# Mutating an antibody Fv against an Icd-like protein

The target is the host cell division inhibitor Icd-like protein from Gammaproteobacteria.

Target sequence: MREQPPTRHRPTLYLVYATPLADGRTVKDTVAARDEDEAYQKARELYPRDRFAVTVYLQSADDD

Starting Fv, numbered sequentially along each chain: VH: QVQLKESGPGLVAPSQSLSITCTVSGFSLTDNAVHWVRQPPGKGLEWLGMMLDEDNKSYNSALKSRLSISKDNSKSQVFLKMNSLQTDDTAMYYCASNPIGSRYIIHYWGQGTSVTVSS VL: DIVMTQSPSSLAMSVGQKVTMNCKSSQSLLRSYDGKNALAWYQQKPGQSPKLLIYFASTRASGVPDRFIGSGSGTDFTLTISSVEAEDLADYFCQQNYRVPLTFGGGTKVEIK

Folding the sequences together gives this model.
């Protein structure tokens, strides 16, 4: 699959918080994605909807 | 019972720095993001920034160069620092929280602390 | 930044009347991955801090009375108070939580005659 050429050479990172629908602790993970839709899709490959609630947050590479 | 309480200097001279502490109880800072919002007298709400952890901080674009947010999980405290204050920075300053699963949806607000910038 | 515009800036109503206020965003708040609108409404009574009323455009927060009804999608949103009560005297703010920086509308002041 050919992705859009990046205008910068740094990937955009997203924090993934996955909480088991059953009893369990929230898991923190990181995915690289072009946008939030792709980040959510990648998170769902790792944390399927039938077992996890998933929330994604943009991780700023320079957020100060 | 969830509570957030701001503590600030009240009066600040122009060009000086503002430091406000938000002390939280009833939830863990590891499970919530904290936002800072201000409201000039008689005006609307202006979002200043947020922090979940060092990997997730964001600031209002117009104010980014003057703002810093940090926290101390062991003290249940979040800190706002704002540099180079001017009279139009006079406002009520609020801390507020979003539970981690609610993604940017602010559920709880502090009572606010009034900051006046005057010589 | 996503610009949020509210109208009217103020209104006055008698107890029992229907209150309608509008919020418009400069771009769509509809999240494609789950179909939810990232739009919240807050109530701020005189001398108090804001309180969450509505999230996802139409979901009432816990403890919020049924008379508060959020609707709309995409860029156009409405908060309705179906039968206003004296305690509803407040400023009402919409906010986009689609992406940072988060932005608020300018507010609608509701007065009770």
């Amino acid at each position: 699959m050919r992705e859009q050429p990046p205008t910068r050479h740094r990937p955009t990172l997203y924090l993934v918080y996955a909480t088991p629908l059953a009893d369990g602790r929230t898991v923190k993970d990181t995915v690289a994605a072009r946008d939030e839709d792709e980040a959510y899709q990648k998170a769902r490959e790792l944390y399927p909807r039938d077992r996890f609630a998933v929330t994604v947050y943009l991780q700023s590479a320079d957020d100060d | 019972q969830v509570q957030l309480k701001e503590s600030g200097p009240g009066l600040v001279a122009p060009s000086q720095s503002l430091s406000i502490t938000c002390t939280v109880s009833g939830f863990s800072l590891t499970d919530n993001a904290v936002h800072w919002v201000r409201q000039p007298p008689g005006k609307g709400l202006e979002w200043l920034g947020m922090m979940l952890d060092e990997d997730n901080k964001s600031y209002n674009s117009a104010l980014k160069s003057r703002l810093s947010i940090s926290k101390d999980n062991s003290k249940s405290q979040v800190f706002l620092k704002m540099n180079s204050l001017q009279t139009d920075d006079t406002a009520m300053y609020y801390c507020a929280s979003n539970p981690i699963g609610s993604r940017y949806i602010i559920h709880y607000w502090g009572q606010g602390t009034s900051v006046t910038v005057s010589s | 930044d996503i610009v949020m515009t509210q109208s009217p800036s103020s209104l006055a109503m008698s107890v029992g009347q229907k209150v309608t206020m509008n919020c418009k965003s400069s771009q769509s708040l509809l999240r494609s991955y789950d179909g939810k609108n990232a739009l919240a409404w807050y109530q701020q009574k005189p001398g108090q801090s804001p309180k969450l009323l509505i999230y996802f455009a139409s979901t009432r927060a816990s403890g919020v009375p049924d008379r508060f009804i959020g609707s709309g999608s995409g860029t156009d949103f409405t908060l309705t108070i179906s039968s206003v009560e004296a305690e509803d005297l407040a400023d009402y703010f919409c906010q986009q939580n689609y992406r940072v920086p988060l932005t608020f509308g300018g507010g609608t002041k509701v007065e009770i005659k």

All structures here are computed rather than measured, so read every effect on binding as a prediction.

## Design 1: light-chain Ser32Asn

Light-chain Ser32, in CDR-L1, hydrogen-bonds to target Asp37. The Ser32Asn variant is predicted to engage the target about as strongly as the starting Fv, which remains the incumbent.

Asparagine keeps the hydrogen bond and adds some packing against the same aspartate. Either small polar donor seems able to satisfy this carboxylate, and the extra contact brings no evident benefit.

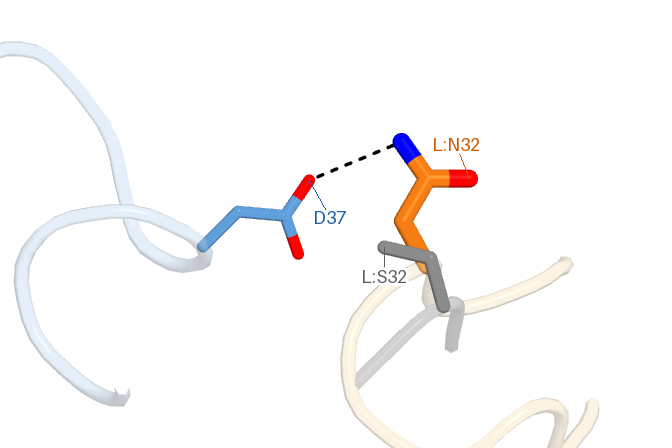
Light-chain Ser32Asn beside target Asp37, with the old side chain in gray, the new one in orange and the target in blue. Throughout, dashed lines are the polar contacts of just the one model drawn; some don't hold up in repeat predictions, and the text doesn't count them.

## Design 2: heavy-chain Tyr104Phe

Heavy-chain Tyr104, in CDR-H3, rests against target Tyr57, and phenylalanine removes only its hydroxyl. Predicted affinity falls sharply relative to the incumbent.

The variant has no reliable binding pose to inspect. The original contacts do not explain so large a loss, since the hydroxyl shows no hydrogen bond to the target. It may help organize the antibody's own loops, but that is conjecture.

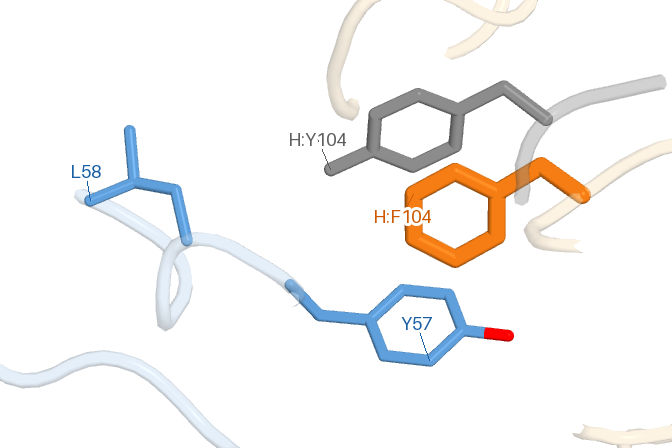
Heavy-chain Tyr104Phe with target Tyr57 and Leu58.

## Design 3: heavy-chain Ile100His

Heavy-chain Ile100, in CDR-H3, lays its side chain against target Tyr17 while its backbone hydrogen-bonds to target Tyr57. In the model, Ile100His behaves as a weaker binder than the incumbent.

Histidine still meets Tyr17, but the backbone bond is gone, and heavy-chain Asp55 leaves target Leu15. A flat, polar ring probably sits less well here than a branched aliphatic group.

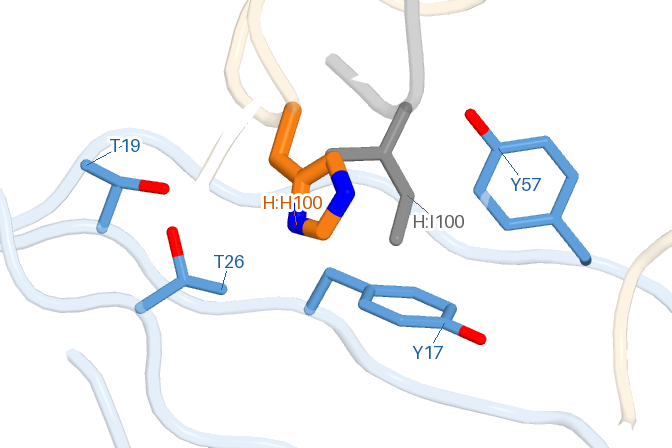
Heavy-chain Ile100His among target Tyr17, Thr19, Thr26 and Tyr57.

## Design 4: heavy-chain Leu52Tyr + Lys57Pro + Tyr59Trp

These mutations all fall in CDR-H2. Heavy-chain Leu52 contacts target Tyr17, heavy-chain Lys57 grazes target Ser60, and heavy-chain Tyr59 has no lasting contact with the target. Computationally, the variant binds far less favorably than the incumbent.

No dependable complex emerges. Tyrosine could crowd the leucine's site, proline restricts the backbone and removes its amide hydrogen, and tryptophan adds bulk. Their individual effects cannot be separated.

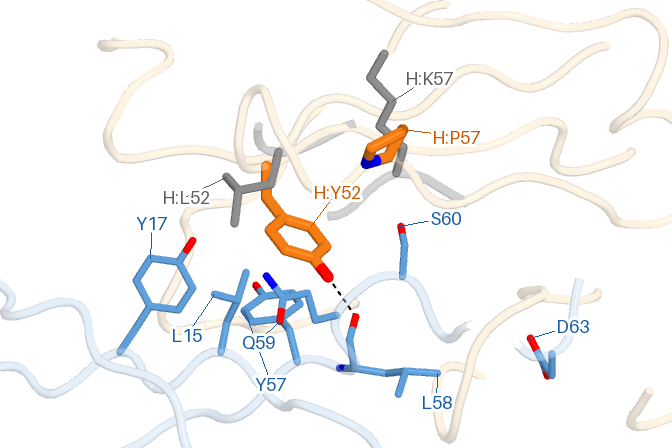
Heavy-chain Leu52Tyr + Lys57Pro near target Leu15, Tyr17, Tyr57 and Ser60.

## Design 5: heavy-chain Asn56Lys

Heavy-chain Asn56, in CDR-H2, nestles against target Leu15 and Tyr57. On this prediction, Asn56Lys would make binding weaker than the incumbent's.

Lysine keeps the Tyr57 contact and forms a salt bridge with target Asp64, but it gives up Leu15, and heavy-chain Ile100 loses its backbone bond to Tyr57. An ion pair with the target's last residue, probably mobile and well solvated, seems poor compensation.

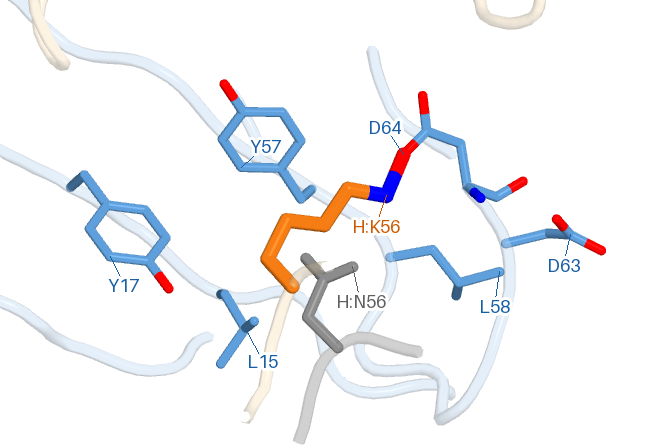
Heavy-chain Asn56Lys with target Leu15, Tyr57, Asp64 and their neighbors.

## Design 6: heavy-chain Ile100Phe

Phenylalanine replaces the CDR-H3 isoleucine that touches target Tyr17 and bonds through its backbone to target Tyr57. The variant is predicted to engage the target less strongly than the incumbent.

Both contacts survive, and the backbone gains a hydrogen bond to target Thr55. The losses lie in CDR-H2, where heavy-chain Leu52, Asp53 and Asp55 part from target Tyr17, Lys28 and Leu15, respectively. Together with the histidine result, this suggests that a ring here is accommodated only at the expense of other contacts.

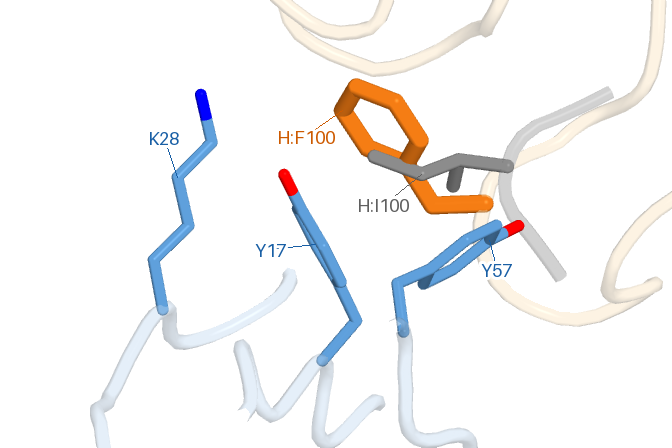
Heavy-chain Ile100Phe with target Tyr17, Lys28 and Tyr57.

## Design 7: heavy-chain Asp55Ser + Ile100Val + light-chain Tyr33Val

Heavy-chain Asp55, in CDR-H2, forms a salt bridge with target Lys28, touches Leu15 and hydrogen-bonds to Gln59. Heavy-chain Ile100 lies against target Tyr17. Light-chain Tyr33, in CDR-L1, hydrogen-bonds to Glu36 and leans on Tyr40 in the target's helix. Predicted affinity drops far below the incumbent's.

The model cannot place this Fv with confidence. Every mutation shortens a contacting side chain, so several parts of the interface may loosen at once, though none can be singled out.

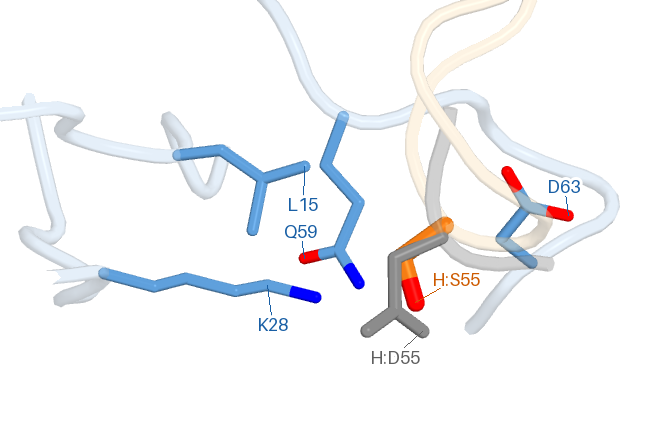
Heavy-chain Asp55Ser near target Leu15, Lys28, Gln59 and Asp63.

## Design 8: heavy-chain Gly101Gln

Heavy-chain Gly101, in CDR-H3, offers only a backbone hydrogen bond to target Thr55. In the model, Gly101Gln behaves as an improved binder and becomes the incumbent.

Glutamine retains that bond and adds hydrogen bonds to the backbone of target Tyr17 and Thr55 and to the side chains of Thr19 and Thr55. It also fits against target Thr19 and Ala53. The pose shifts, taking heavy-chain Asp55 away from target Leu15 and Lys28, and heavy-chain Asn56 away from target Tyr57. The amide, both donor and acceptor, apparently more than repays those losses by bridging the target's strands.

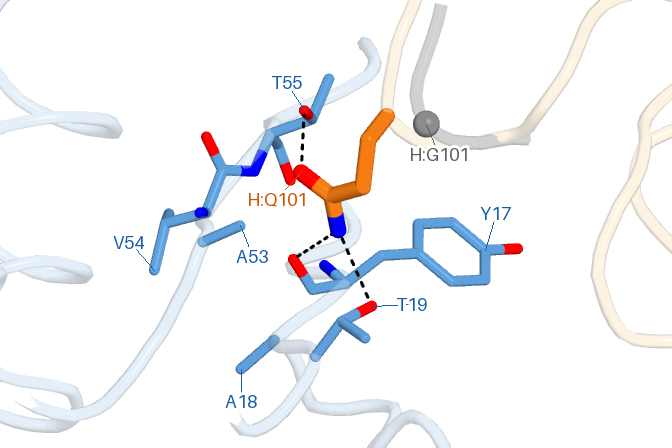
Heavy-chain Gly101Gln with target Tyr17 to Thr19 and Ala53 to Thr55.

## Design 9: heavy-chain Asn32His + Ser102Met

Heavy-chain Asn32, in CDR-H1, makes no persistent target contact, and heavy-chain Ser102, in CDR-H3, only brushes target Tyr57. Computationally, the variant binds more favorably than the incumbent, and both mutations are carried forward with Gly101Gln.

Neither new side chain holds the target. Heavy-chain Asp55, however, regains target Leu15, Lys28 and its hydrogen bond to Gln59. Meanwhile heavy-chain Leu52 and Ile100 lose packing with target Tyr57, and the backbone of heavy-chain Gln101 releases target Thr55. The benefit is presumably indirect, perhaps through loop conformation, and cannot be assigned to either mutation.

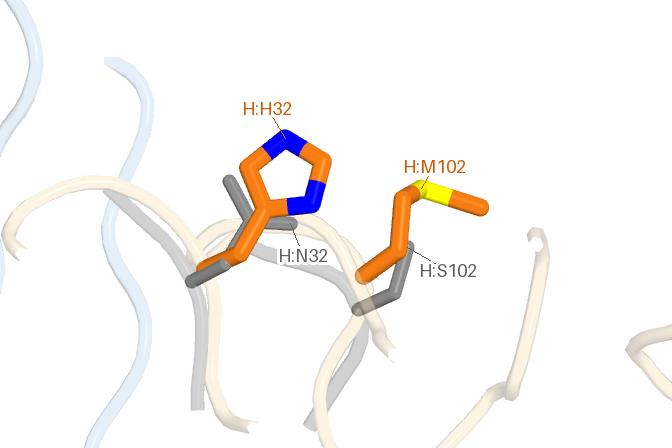
Heavy-chain Asn32His + Ser102Met, with no target residue near enough to draw.

## Design 10: heavy-chain Gln101Leu

In the incumbent, heavy-chain Gln101 hydrogen-bonds to target Thr19 and to the backbone of target Tyr17, Val54 and Thr55. On this prediction, Gln101Leu would make binding much weaker.

Leucine still touches target Thr19, Ala53 and Thr55 but makes none of those hydrogen bonds, and CDR-H2 contacts also rearrange. Filling the space appears insufficient: a hydrocarbon probably covers polar groups without giving them a partner.

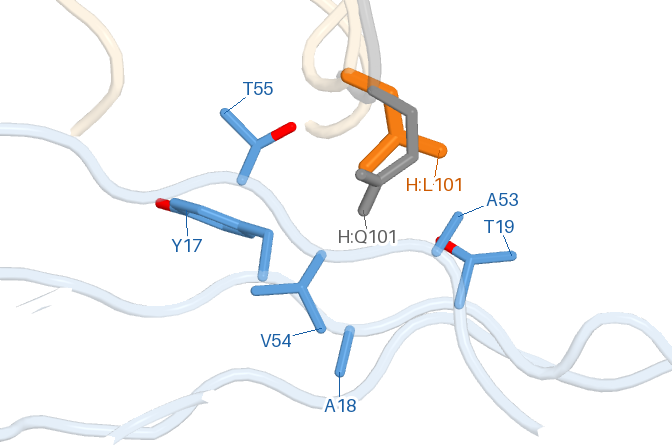
Heavy-chain Gln101Leu beside target Tyr17 to Thr19 and Ala53 to Thr55.

## Design 11: heavy-chain Gln101Gly

This reversion removes the glutamine that bridges the target's strands while keeping heavy-chain His32 and Met102. Predicted affinity decreases relative to the incumbent.

Glycine manages only a backbone hydrogen bond to target Thr55, supporting the view that the glutamine still contributes in this background. The penalty is smaller than leucine's, perhaps because glycine leaves the target's polar groups open to water.

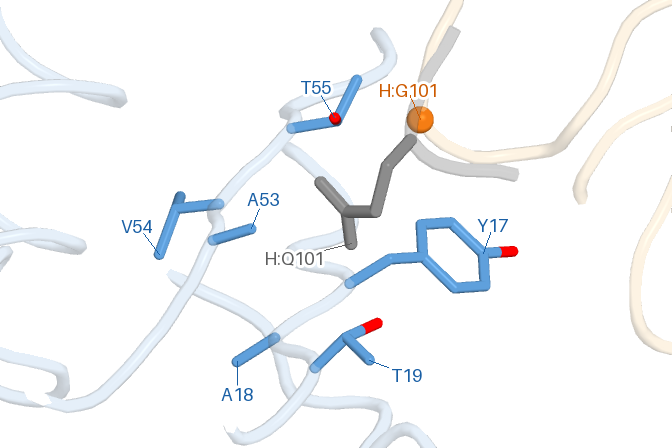
Heavy-chain Gln101Gly facing target Tyr17 to Thr19 and Ala53 to Thr55.

## Design 12: heavy-chain Asp53Glu + Gln101Leu

Heavy-chain Asp53, in CDR-H2, pairs with target Lys28, while heavy-chain Gln101 supplies the hydrogen bonds across the strands. In the model, the double mutant behaves as a severely compromised binder next to the incumbent.

Glutamate keeps the salt bridge and adds a hydrogen bond to target Tyr17, but leucine touches only target Thr55, and heavy-chain Asp55 loses Lys28. Gln101Leu alone is costly enough to account for the result. Glutamate does not rescue it, and its own effect remains unknown.

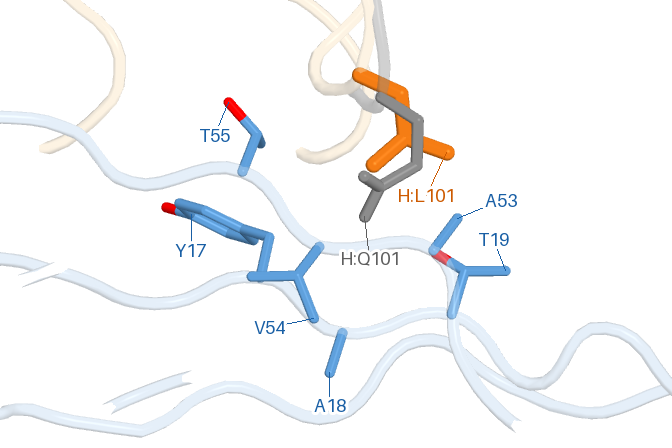
Heavy-chain Gln101Leu in the double mutant, with target Tyr17 to Thr19 and Ala53 to Thr55.

## Design 13: heavy-chain Asp53Thr + Ile100Tyr + Arg103Leu

Heavy-chain Asp53 pairs with target Lys28, and heavy-chain Ile100 contacts target Tyr17, Thr55 and Tyr57. Heavy-chain Arg103, in CDR-H3, forms a salt bridge with target Glu36, bonds to the Val56 backbone and lies against Tyr57. Computationally, this variant binds much less favorably than the incumbent.

Its pose is too uncertain to interpret. Removing charged partners for Lys28 and Glu36 is a plausible cause, as is another ring at heavy-chain position 100.

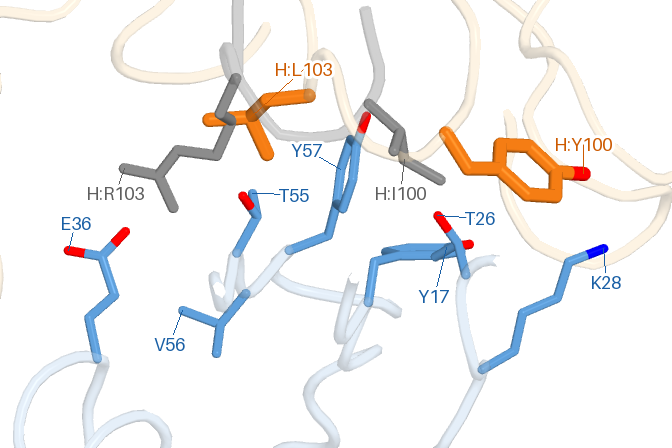
Heavy-chain Ile100Tyr + Arg103Leu near target Tyr17, Lys28, Glu36 and Thr55 to Tyr57.

## Design 14: heavy-chain Asp55Lys + Asn98Lys + light-chain Tyr33Phe

Heavy-chain Asp55 pairs with target Lys28 and contacts Leu15, Gln59 and Ser60. Heavy-chain Asn98, in CDR-H3, just reaches target Tyr57, and light-chain Tyr33 sits on the target's helix, hydrogen-bonded to Glu36. On this prediction, the combination would bind far more weakly than the incumbent.

No trustworthy pose results. The charge reversal could repel Lys28, the other lysine may be hard to accommodate, and phenylalanine lacks the hydroxyl for Glu36. Any of these could contribute.

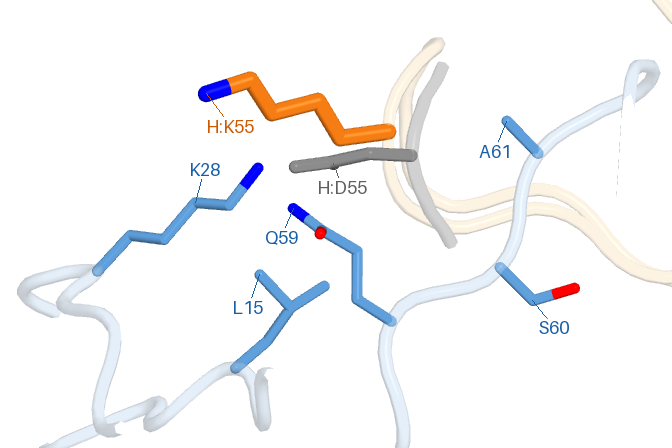
Heavy-chain Asp55Lys, superimposed on the incumbent's pose, with target Leu15, Lys28 and Gln59 to Ala61.

## Design 15: heavy-chain Ser58Tyr + Ile106Leu + light-chain Ala38Leu

Heavy-chain Ser58 in CDR-H2, heavy-chain Ile106 in CDR-H3 and light-chain Ala38 in CDR-L1 all lack sustained target contact. The variant is predicted to engage the target more strongly than the incumbent, and it takes over with all three mutations.

Heavy-chain Tyr58 hydrogen-bonds to the backbone of target Leu58 and Ser60 and lies along Gln59 and Ser60, while both new leucines stay off the target. Heavy-chain Leu52 gains target Leu15 and Tyr57, and heavy-chain Asn56 bonds to the Ser60 backbone. Heavy-chain Asp55 gives up Leu15, Lys28 and its Gln59 hydrogen bond. The tyrosine's longer reach is an attractive explanation, but no variant separates it from the leucines.

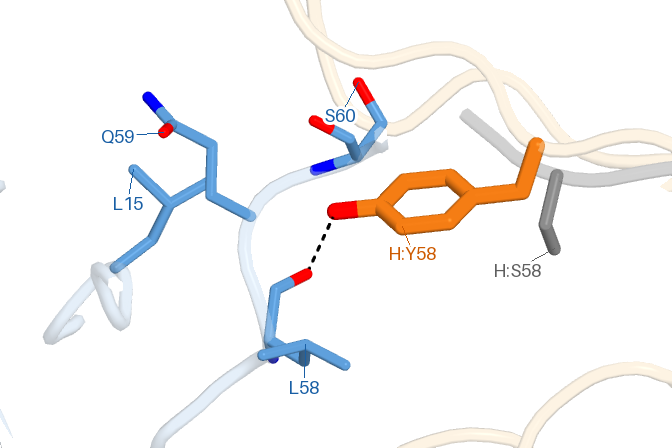
Heavy-chain Ser58Tyr with target Leu15, Leu58, Gln59 and Ser60.

## Design 16: heavy-chain His107Met

Heavy-chain His107, near the end of CDR-H3, has no regular partner on the target. With His107Met, predicted affinity roughly matches that of the incumbent, which stays in place.

Methionine finds no partner either, so the position probably tolerates this exchange because it lies outside the interface.

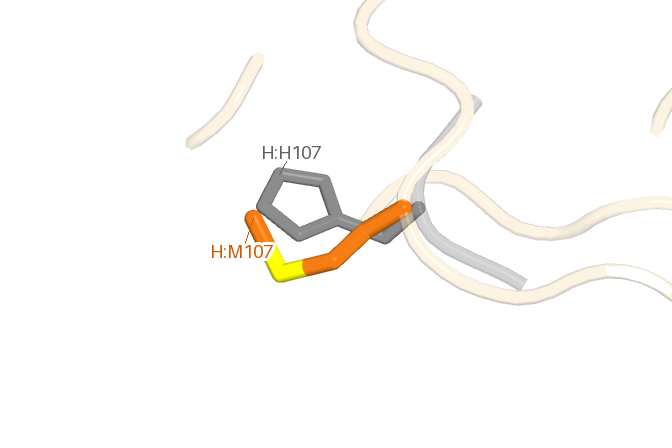
Heavy-chain His107Met, with no target residue close enough to show.

## Design 17: heavy-chain Val34Ile + light-chain Asn97Thr

Neither heavy-chain Val34, in CDR-H1, nor light-chain Asn97, in CDR-L3, consistently touches the target. In the model, the variant behaves as a binder about equivalent to the incumbent and is not carried forward.

The new residues also stay out of contact. Light-chain Tyr33 picks up a hydrogen bond to target Glu36, apparently too small a change to shift the balance.

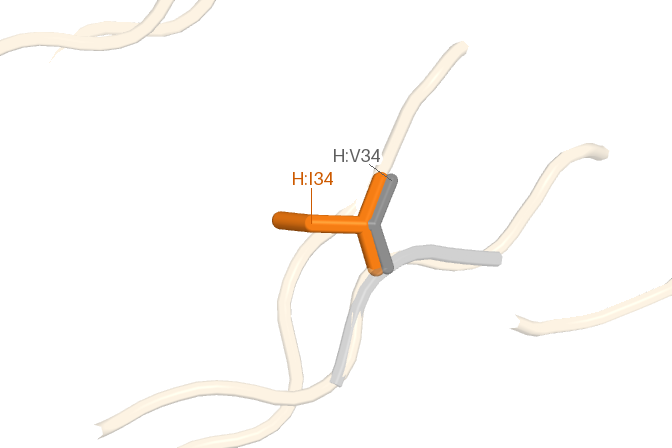
Heavy-chain Val34Ile, with no target residue within drawing range.

## Design 18: heavy-chain Asn56Pro + Tyr58Leu + Tyr104Arg

Heavy-chain Asn56 touches target Leu15 and hydrogen-bonds to Ser60, heavy-chain Tyr58 bonds to the backbone of target Leu58 and Ser60, and heavy-chain Tyr104 rests on target Tyr57. Computationally, the variant binds far less favorably than the incumbent.

Proline meets target Leu15 and Gln59, leucine touches only target Ala61, and arginine makes no lasting contact. The lost hydrogen bonds around Ser60 and the lost aromatic contact may both matter, in unknown proportions.

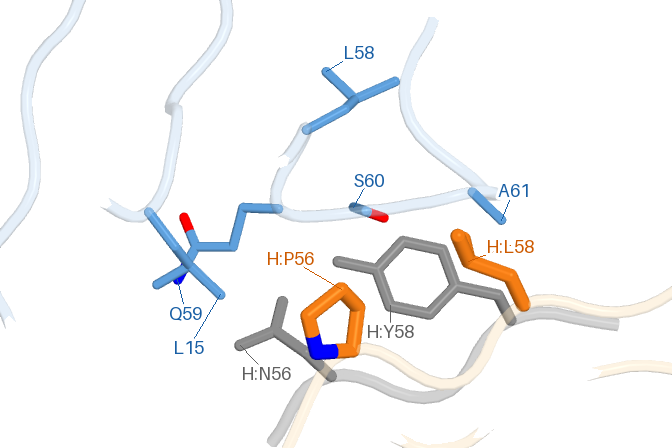
Heavy-chain Asn56Pro + Tyr58Leu with target Leu15 and Leu58 to Ala61.

## The resulting Fv and what this target wants

The best overall is design 15, carrying heavy-chain Asn32His + Ser58Tyr + Gly101Gln + Ser102Met + Ile106Leu and light-chain Ala38Leu. It is predicted to bind far better than the starting Fv, and its interface is modeled with confidence.

Final sequence: VH: QVQLKESGPGLVAPSQSLSITCTVSGFSLTDHAVHWVRQPPGKGLEWLGMMLDEDNKYYNSALKSRLSISKDNSKSQVFLKMNSLQTDDTAMYYCASNPIQMRYILHYWGQGTSVTVSS VL: DIVMTQSPSSLAMSVGQKVTMNCKSSQSLLRSYDGKNLLAWYQQKPGQSPKLLIYFASTRASGVPDRFIGSGSGTDFTLTISSVEAEDLADYFCQQNYRVPLTFGGGTKVEIK

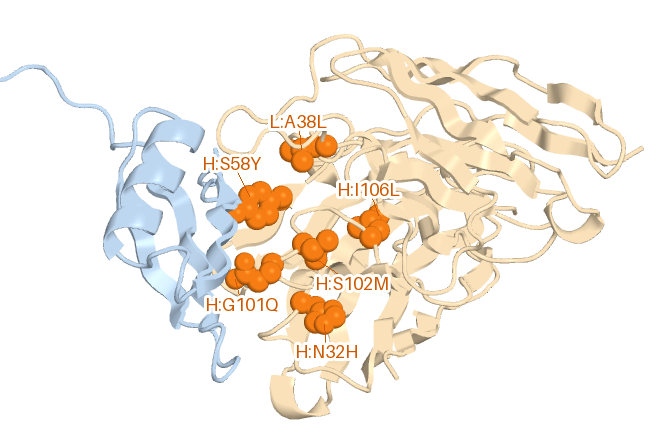
The whole final complex, with the target in pale blue, the Fv in pale orange and the side chains that differ from the start as orange spheres.

The predictions favor a binder that hydrogen-bonds to the target's backbone while packing around its Leu15, Tyr17 and Tyr57. The clearest preference is at heavy-chain position 101, where glutamine bridges the strands and outperforms both glycine and leucine. Elsewhere in CDR-H3, they favor a branched aliphatic Ile100 against target Tyr17, and Tyr104, hydroxyl included, against target Tyr57, to which heavy-chain Asn98 also hydrogen-bonds.

In CDR-H2, the favored arrangement has a hydrophobic Leu52, a compact polar Asn56, and Tyr58 reaching the backbone around target Ser60. Charges are complementary, with heavy-chain Asp53 facing target Lys28 and heavy-chain Arg103 facing target Glu36. On the target's helix, light-chain Tyr33 supplies aromatic packing, and light-chain position 32 accepts serine or asparagine. The case for heavy-chain Leu52, Asp53, Tyr58 and Arg103, and for light-chain Tyr33, is less direct, resting on contacts and combined mutations.

The predictions argue against rings at heavy-chain position 100, lysine at heavy-chain position 56, replacing hydrogen-bonding side chains with hydrocarbon, and changing several established contacts at once.